Target, a GrpB family protein from the Microgenomates group: MKLKDKYIFRPYNPRFPQLFETEKIRLQKTLGNKVEIEHIGSTAVPGLGGKGVIDISLALPKNEWEATSTKLSALGYKYRPKDPEREDQRLFFMANLPDQELGTRLYHIHLTYPDSPELKKELTFRNYLRTHPQAVDEYAQIKMQAAKEAQKYTTKNEMRDIYGKIKETFIRNILNSANLTSSPSPTAPDYN

Starting design, an 81-residue minibinder: MSEKAEEMYEIMVAYFMLDYIDEDDELLFNLTNEELEESFKGFLEFYGKGLTEEEKEEVIKNLKKNFYDLKKEYKELIKKR

Backbone model:
């Protein structure tokens, strides 16, 4: 059995919305219709390139998380303790599911609670990029410019700091333009 | 390489090194050499519109050499620990 836990940088694929919708239906069959299910990450924004991972946010009350985790396991999702200190805010799951183009494709589930501030920020950033194609192009150019600027530095820590700061400034400006209180995420969004 | 190709090569070296460092060194070493090449091609398809196909091929050739050597070096390093 071939398992592909790896992901590869690819341009935006117009099939990403269909891949998400197919998985959303499968999740709804098991979790019911009360769960809030959102397509997030780079595959949720037309015109963004990335690693082709389908990132999905699930929002349910915290008292339902244990039962939900069991149901997700039955669907092929494996729990991954990424941030033990933040597990009261989000649980993380990964599945390598069949894919017509790649053989298998990595899906991420971010299980959180309704009205999570971090989910609101992610959706605001996604929605802004979805409705502002010039901002998508600008973000792509900002990433390339940040990489070029980082090359002026000799250590990986310096390069990482400069690259991260330029990206964070752009993301903060987007969140401010959408009238949301900006708080930079400790991890860069998967909008690489 | 032409000036445009050399600039793109340098951008891609920085971009992929920063991406892999920020996420997990394991990602870089979990991709096969063929999968790495596919990632370079995908990046150039999206970001490399100003380059000819010949220039893209030259950029990929140099990237393969850079990153394949890096993978070998890392694997030898972990064997010594």
């Amino acid at each position: 059995m071939k398992l592909k836990d790896k992901y590869i940088f690819r341009p935006y694929n117009p099939r990403f919305p269909q891949l998400f919708e197919t998985e959303k239906i499968r999740l709804q069959k098991t979790l019911g219709n009360k769960v809030e299910i959102e397509h997030i990450g780079s595959t949720a924004v037309p015109g963004l390139g990335g690693k082709g991972v389908i990132d999905i946010s699930l929002a349910l009350p915290k008292n339902e998380w244990e039962a939900t985790s069991t149901k997700l396991s039955a669907l092929g999702y494996k729990y991954r303790p990424k941030d033990p200190e933040r597990e009261d805010q989000r649980l993380f799951f990964m599945a390598n599911l069949p894919d017509q183009e790649l053989g298998t494709r990595l899906y991420h589930i971010h299980l959180t609670y309704p009205d999570s501030p971090e989910l609101k920020k992610e959706l605001t950033f996604r929605n802004y990029l979805r409705t502002h194609p010039q901002a998508v192009d600008e973000y792509a150019q900002i990433k390339m410019q940040a990489a070029k600027e980082a090359q002026k530095y000799t250590t990986k820590n310096e390069m990482r700091d400069i690259y991260g700061k330029i990206k964070e400034t752009f993301i903060r400006n987007i969140l401010n333009s959408a009238n949301l209180t900006s708080s930079p995420s400790p991890t860069a969004p998967d909008y690489n | 390489m032409s000036e445009k190709a050399e600039e793109m090569y340098e951008i891609m070296v920085a971009y992929f090194m920063l991406d892999y460092i920020d996420e997990d060194d394991e990602l870089l070493f979990n991709l096969t050499n063929e999968e790495l090449e596919e990632s370079f091609k995908g990046f150039l398809e999206f970001y490399g519109k100003g380059l000819t196909e010949e220039e893209k091929e030259e950029v990929i050739k140099n990237l393969k050499k850079n990153f394949y050597d890096l993978k070998k070096e890392y694997k030898e390093l972990i064997k010594k620990r």

The site includes the target's N-terminal stretch from Leu3 to Pro11, the loop from Gly47 to Lys51, and a mostly helical region from Ala140 to Lys167. It mixes aromatic and methionine side chains with many lysines. All structures and outcomes here are computed, with each design judged at its predicted interface, and nothing is measured. The parent is always the best design so far, and substitutions are always in the binder.

The first mutant is Asp19 to Gly, in helix 1. The starting design has no reliable pose, so Asp19 has no known partners. The predicted hold on the target is looser, and the substitution is dropped. Glycine can destabilize a helix, but this mutant also lacks a dependable pose, so that is a guess.

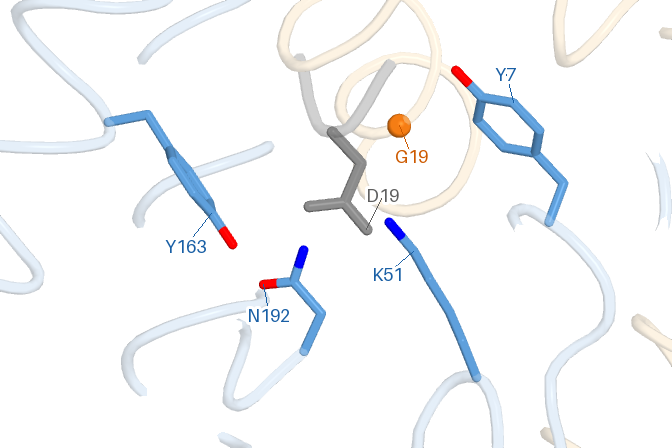
Asp19 to Gly near target Tyr7, Lys51 and Tyr163, with the old side chain gray, the new one orange and target residues blue. Throughout, dashed lines are the polar contacts of just the one model drawn; the text counts only contacts that most of the models share.

Next, Glu10 to Ser in helix 1 comes with Leu27 to Met in helix 2, again without known contacts. The model suggests the pair hinders recognition, so neither is kept. The pose stays uncertain, and the two effects can't be separated.

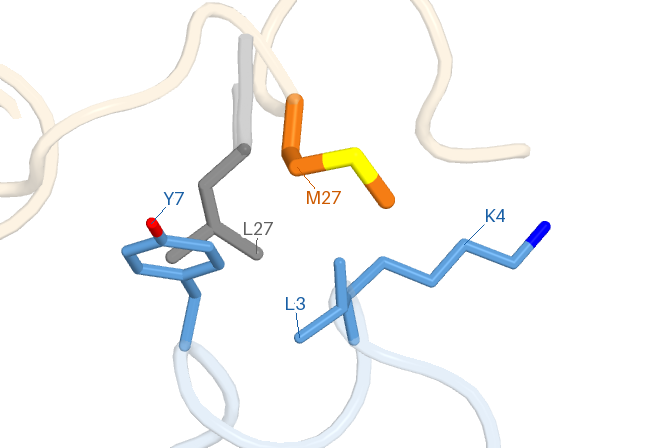
Leu27 to Met near target Leu3, Lys4 and Tyr7, with the old binder laid onto the new pose.

Leu28 to Phe changes helix 2 of the same unplaced parent. It is predicted to benefit binding and becomes the parent, now with a pose from which contacts can be read. Phe28 itself makes no consistent target contact at this stage, so any help may be indirect, perhaps through the binder's own packing.

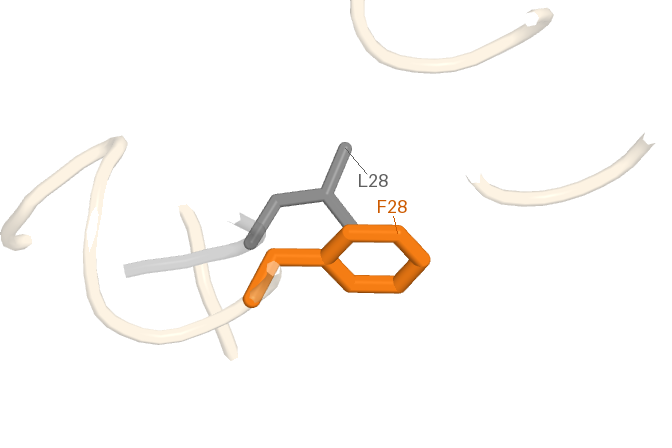
Leu28 to Phe, with no target residue close enough to draw.

Arg81 to Gln alters the binder's last residue, whose backbone hydrogen-bonds to target Asn157. This mutant is expected to bind much worse and is discarded. It has no trustworthy pose. Glutamine could make the same backbone bond, so that contact doesn't explain the drop.

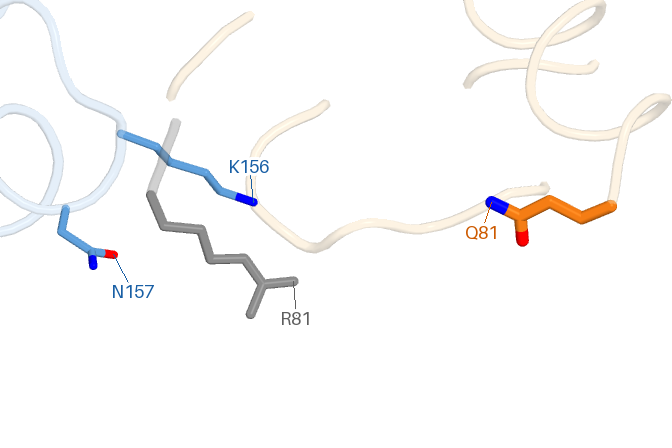
Arg81 to Gln near target Lys156 and Asn157, with the mutant laid onto the parent's pose.

Arg81 to Tyr replaces that same partner of Asn157. The modelled hold is about as firm as the parent's, and Arg stays. Tyr81 rests against target Thr155, while binder Asp19 gains a salt bridge to target Lys51. A positive charge therefore seems unnecessary at 81.

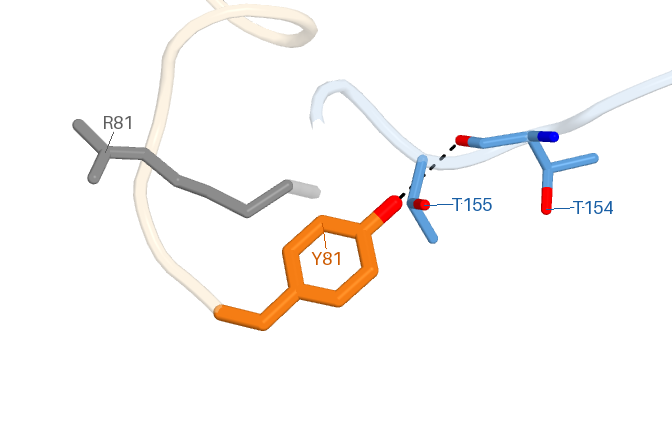
Arg81 to Tyr near target Thr154 and Thr155, with the old binder laid onto the new pose.

Ala14 to Thr sits in helix 1, where the alanine lies against target Ala147 and Gln151. The model suggests enhanced recognition, and Thr14 is carried forward. It keeps both contacts and adds a hydrogen bond to Gln151. Threonine offers a methyl and a hydroxyl, which probably suits this partly polar patch.

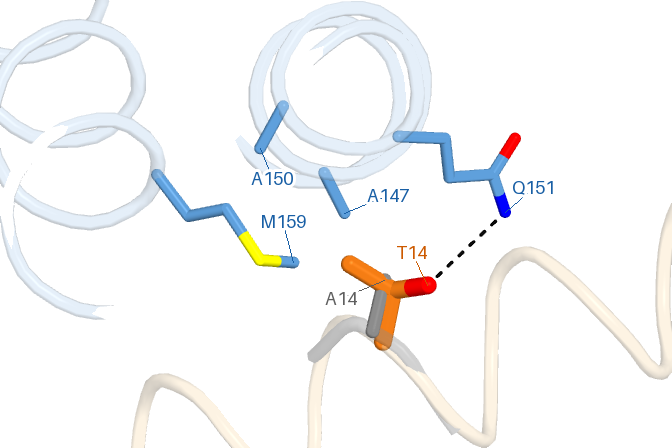
Ala14 to Thr with target Ala147, Ala150, Gln151 and Met159.

Asp19 to Phe removes a residue that now touches target Lys51 and hydrogen-bonds to Tyr163. It is predicted to be highly detrimental to binding, so the parent stands. No convincing pose remains. Like the earlier glycine, phenylalanine has no carboxylate, which this lysine-rich spot may prefer.

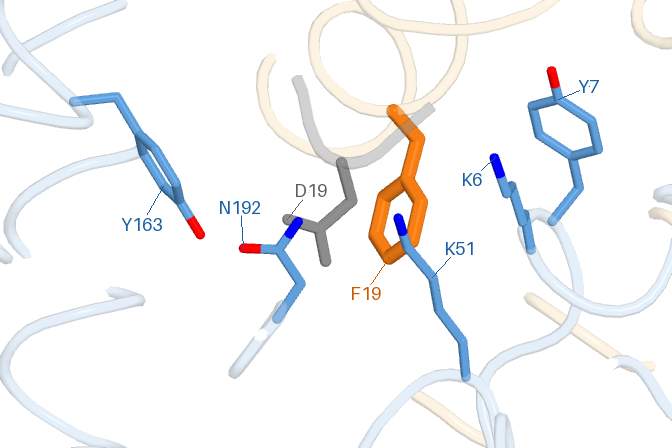
Asp19 to Phe near target Tyr7, Lys51 and Tyr163.

Asn30 to Met changes a helix 2 residue with no persistent target contact. Predicted binding is much worse, and Asn stays. The model can no longer place the binder with confidence. The contacts offer no explanation, though Asn30 might help shape the binder itself.

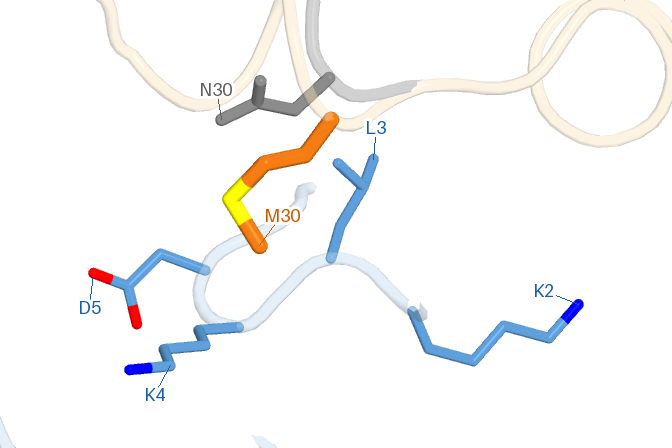
Asn30 to Met near target Lys2, Leu3, Lys4 and Asp5, with the mutant laid onto the parent's pose.

Met8 to Ala is paired with Tyr47 to Val. Met8, in helix 1, touches target Met144, and Tyr47, in helix 2, covers Phe9, Ala140 and Met144. The computed hold is far looser, and both are dropped. The pose becomes unreliable. Shrinking both side chains probably strips packing from one hydrophobic patch, although either could be responsible.

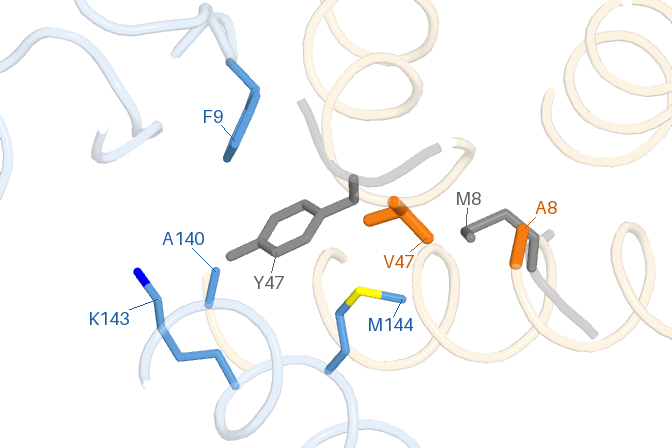
Met8 to Ala and Tyr47 to Val near target Phe9, Ala140, Lys143 and Met144, with the mutant laid onto the parent's pose.

Tyr20 to Phe removes a hydroxyl at the end of helix 1, where the tyrosine leans on target Tyr7 and hydrogen-bonds to its backbone. The model suggests better recognition, making this the new parent. Phe20 contacts Tyr7, Ile8, Phe9 and Lys51, so the plain ring may settle in more fully. Binder Tyr15 trades target Lys143 for Met144, and binder Met17 reaches Met159. Binder Met8 and Leu77 lose touch with Met144 and Lys156, respectively.

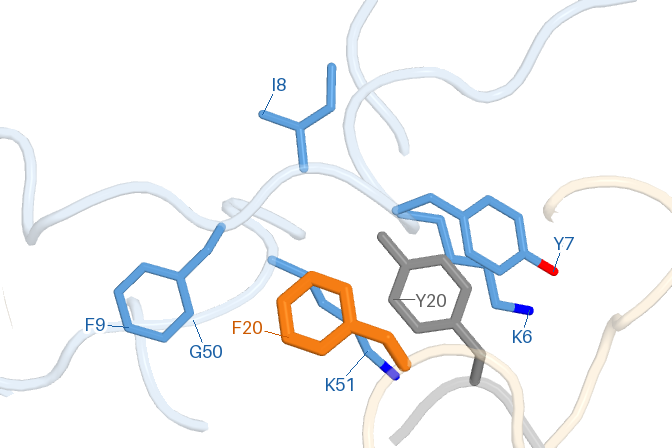
Tyr20 to Phe with target Tyr7, Ile8, Phe9 and Lys51.

Asp19 to Glu comes with Glu35 to Ile. Asp19 now touches target Tyr163, forms a salt bridge with Lys167 and bonds through its backbone to Lys51, while Glu35, in helix 2, sits against Ile8. The pair is predicted to benefit binding, and both are kept. Glu19 retains those contacts and adds a hydrogen bond to Tyr163, whereas Ile35 only grazes Lys4, Tyr7 and Ile8. Binder Tyr15 gains Tyr163 and binder Phe16 moves from Phe9 to Tyr7, but Thr14's hydrogen bond and binder Asp22's salt bridge to Arg160 disappear. Glutamate's longer reach could be helping, but neither substitution is tested alone.

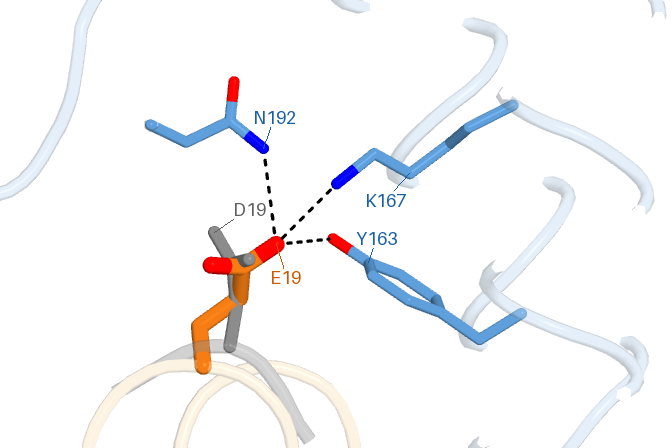
Asp19 to Glu with target Tyr163, Lys167 and Asn192.

Ile21 to Gly is in the loop after helix 1, where the isoleucine's backbone hydrogen-bonds to target Lys156. The mutant plausibly binds worse, according to the prediction, and is set aside. Gly21 merely brushes Lys156 and Arg160. Binder Met17 loses Lys156 and Met159, and Tyr15 loses Met144, despite some gains elsewhere. A floppier loop may position helix 1 less well.

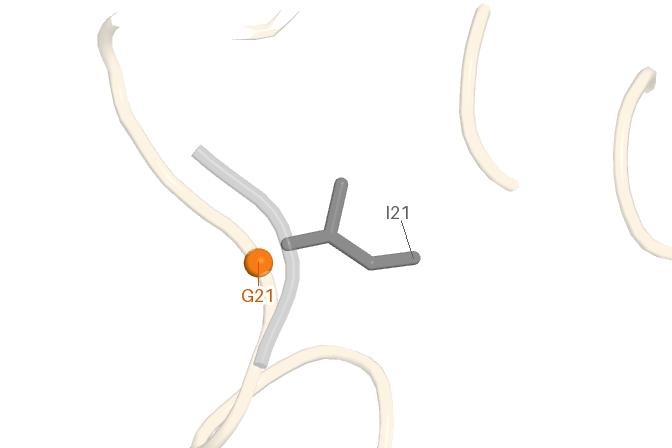
Ile21 to Gly, with no target residue near enough to draw.

Phe16 to His swaps the helix 1 ring that rests on target Tyr7. The predicted hold is far looser, so Phe stays. His16 makes only glancing contact with Phe9. Binder Tyr15 loses Met144 and Tyr163, and Ile21 loses its backbone bond, though Thr14 regains its bond to Gln151. The smaller, more polar ring probably fits this aromatic cluster poorly.

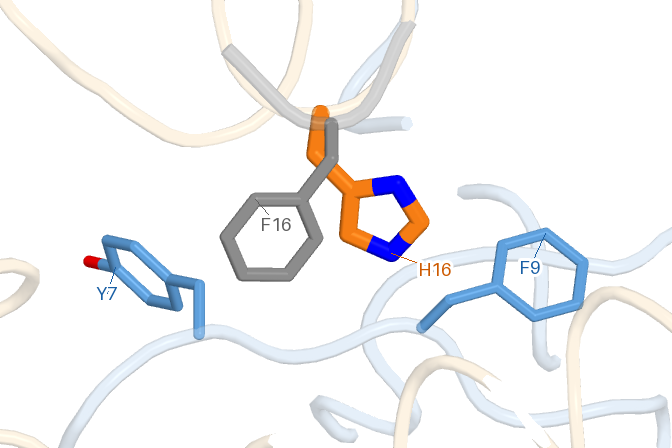
Phe16 to His with target Tyr7 and Phe9.

Phe46 to Tyr adds a hydroxyl to a helix 2 ring nestled among target Phe9, Pro11, Gly47, Leu48, Gly49 and Ala140. The model suggests recognition is about unchanged, and the parent stands. Tyr46 keeps that packing and hydrogen-bonds to the backbone of Gly47 and Gly49. Binder Asp25 and Glu38 gain salt bridges to target Lys6 and Arg10, while Tyr15 loses Tyr163. The new bonds may only repay the cost of taking the hydroxyl out of water.

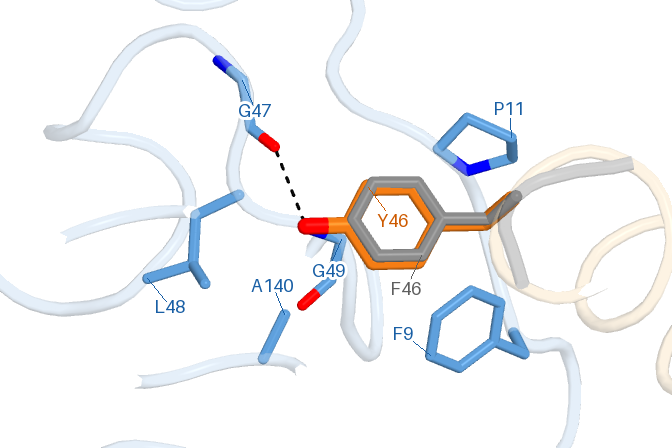
Phe46 to Tyr with target Phe9, Pro11, Gly47, Leu48, Gly49 and Ala140.

Combining Ile21 to Gly with Phe46 to Tyr alters both the Lys156 partner and the ring beside the target's Gly47 loop. This is predicted to be detrimental to binding and is not kept. Tyr46 makes the same hydrogen bonds, but Gly21 hardly reaches Lys156, and Met17 again loses Lys156 and Met159. The single mutants point to glycine as the likely cause.

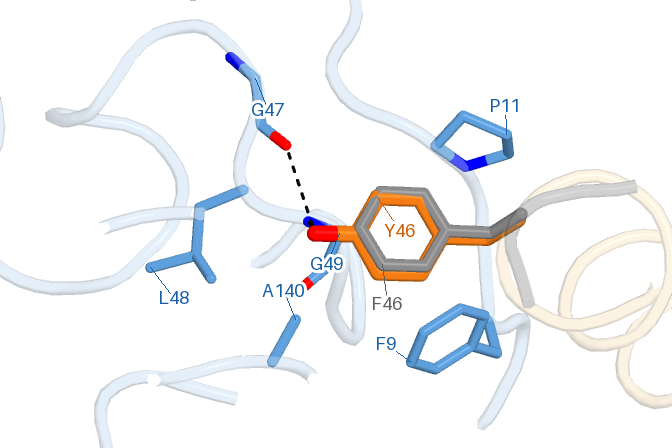
Phe46 to Tyr in the double mutant, with target Phe9, Pro11, Gly47, Leu48, Gly49 and Ala140.

The best design overall carries Ala14 to Thr, Asp19 to Glu, Tyr20 to Phe, Leu28 to Phe and Glu35 to Ile. It has a confident modelled interface and is predicted to bind far better than the start.

Final sequence: MSEKAEEMYEIMVTYFMLEFIDEDDELFFNLTNEILEESFKGFLEFYGKGLTEEEKEEVIKNLKKNFYDLKKEYKELIKKR

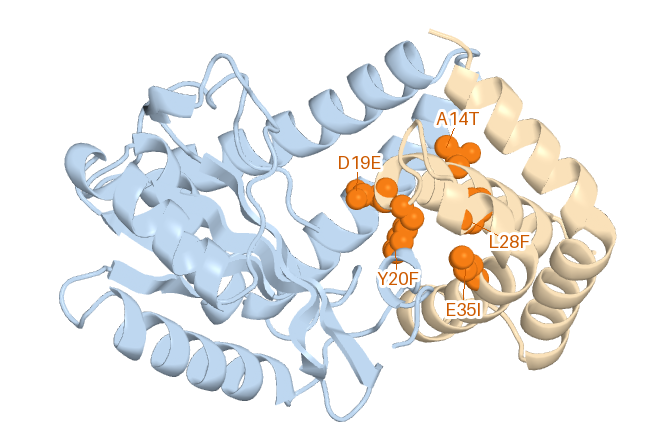
The final complex, with the target pale blue, the binder pale orange and side chains that differ from the start as orange spheres.

For this target, the predictions favor aromatic packing around its Tyr7 and Phe9. That means Phe at binder positions 16 and 20, plus Phe28, which reaches Tyr7 in the final model. Binder Tyr15, Phe43 and Tyr47 span target Phe9 and Met144, and either Phe or Tyr suits position 46. Binder Met17 and Leu18 cover target Met159, although neither is varied here.

At the polar positions, the predictions favor Thr14 beside target Gln151 and an acid at 19 facing Tyr163 and Lys167. Binder Glu7 and Glu23 also pair with target Lys148 and Arg160 in the model. The predictions argue against Gly or Phe at 19, Gly at 21, His at 16, and shrinking Met8 and Tyr47 together. They also disfavor Met at 30 and Gln at 81, for reasons the contacts leave open.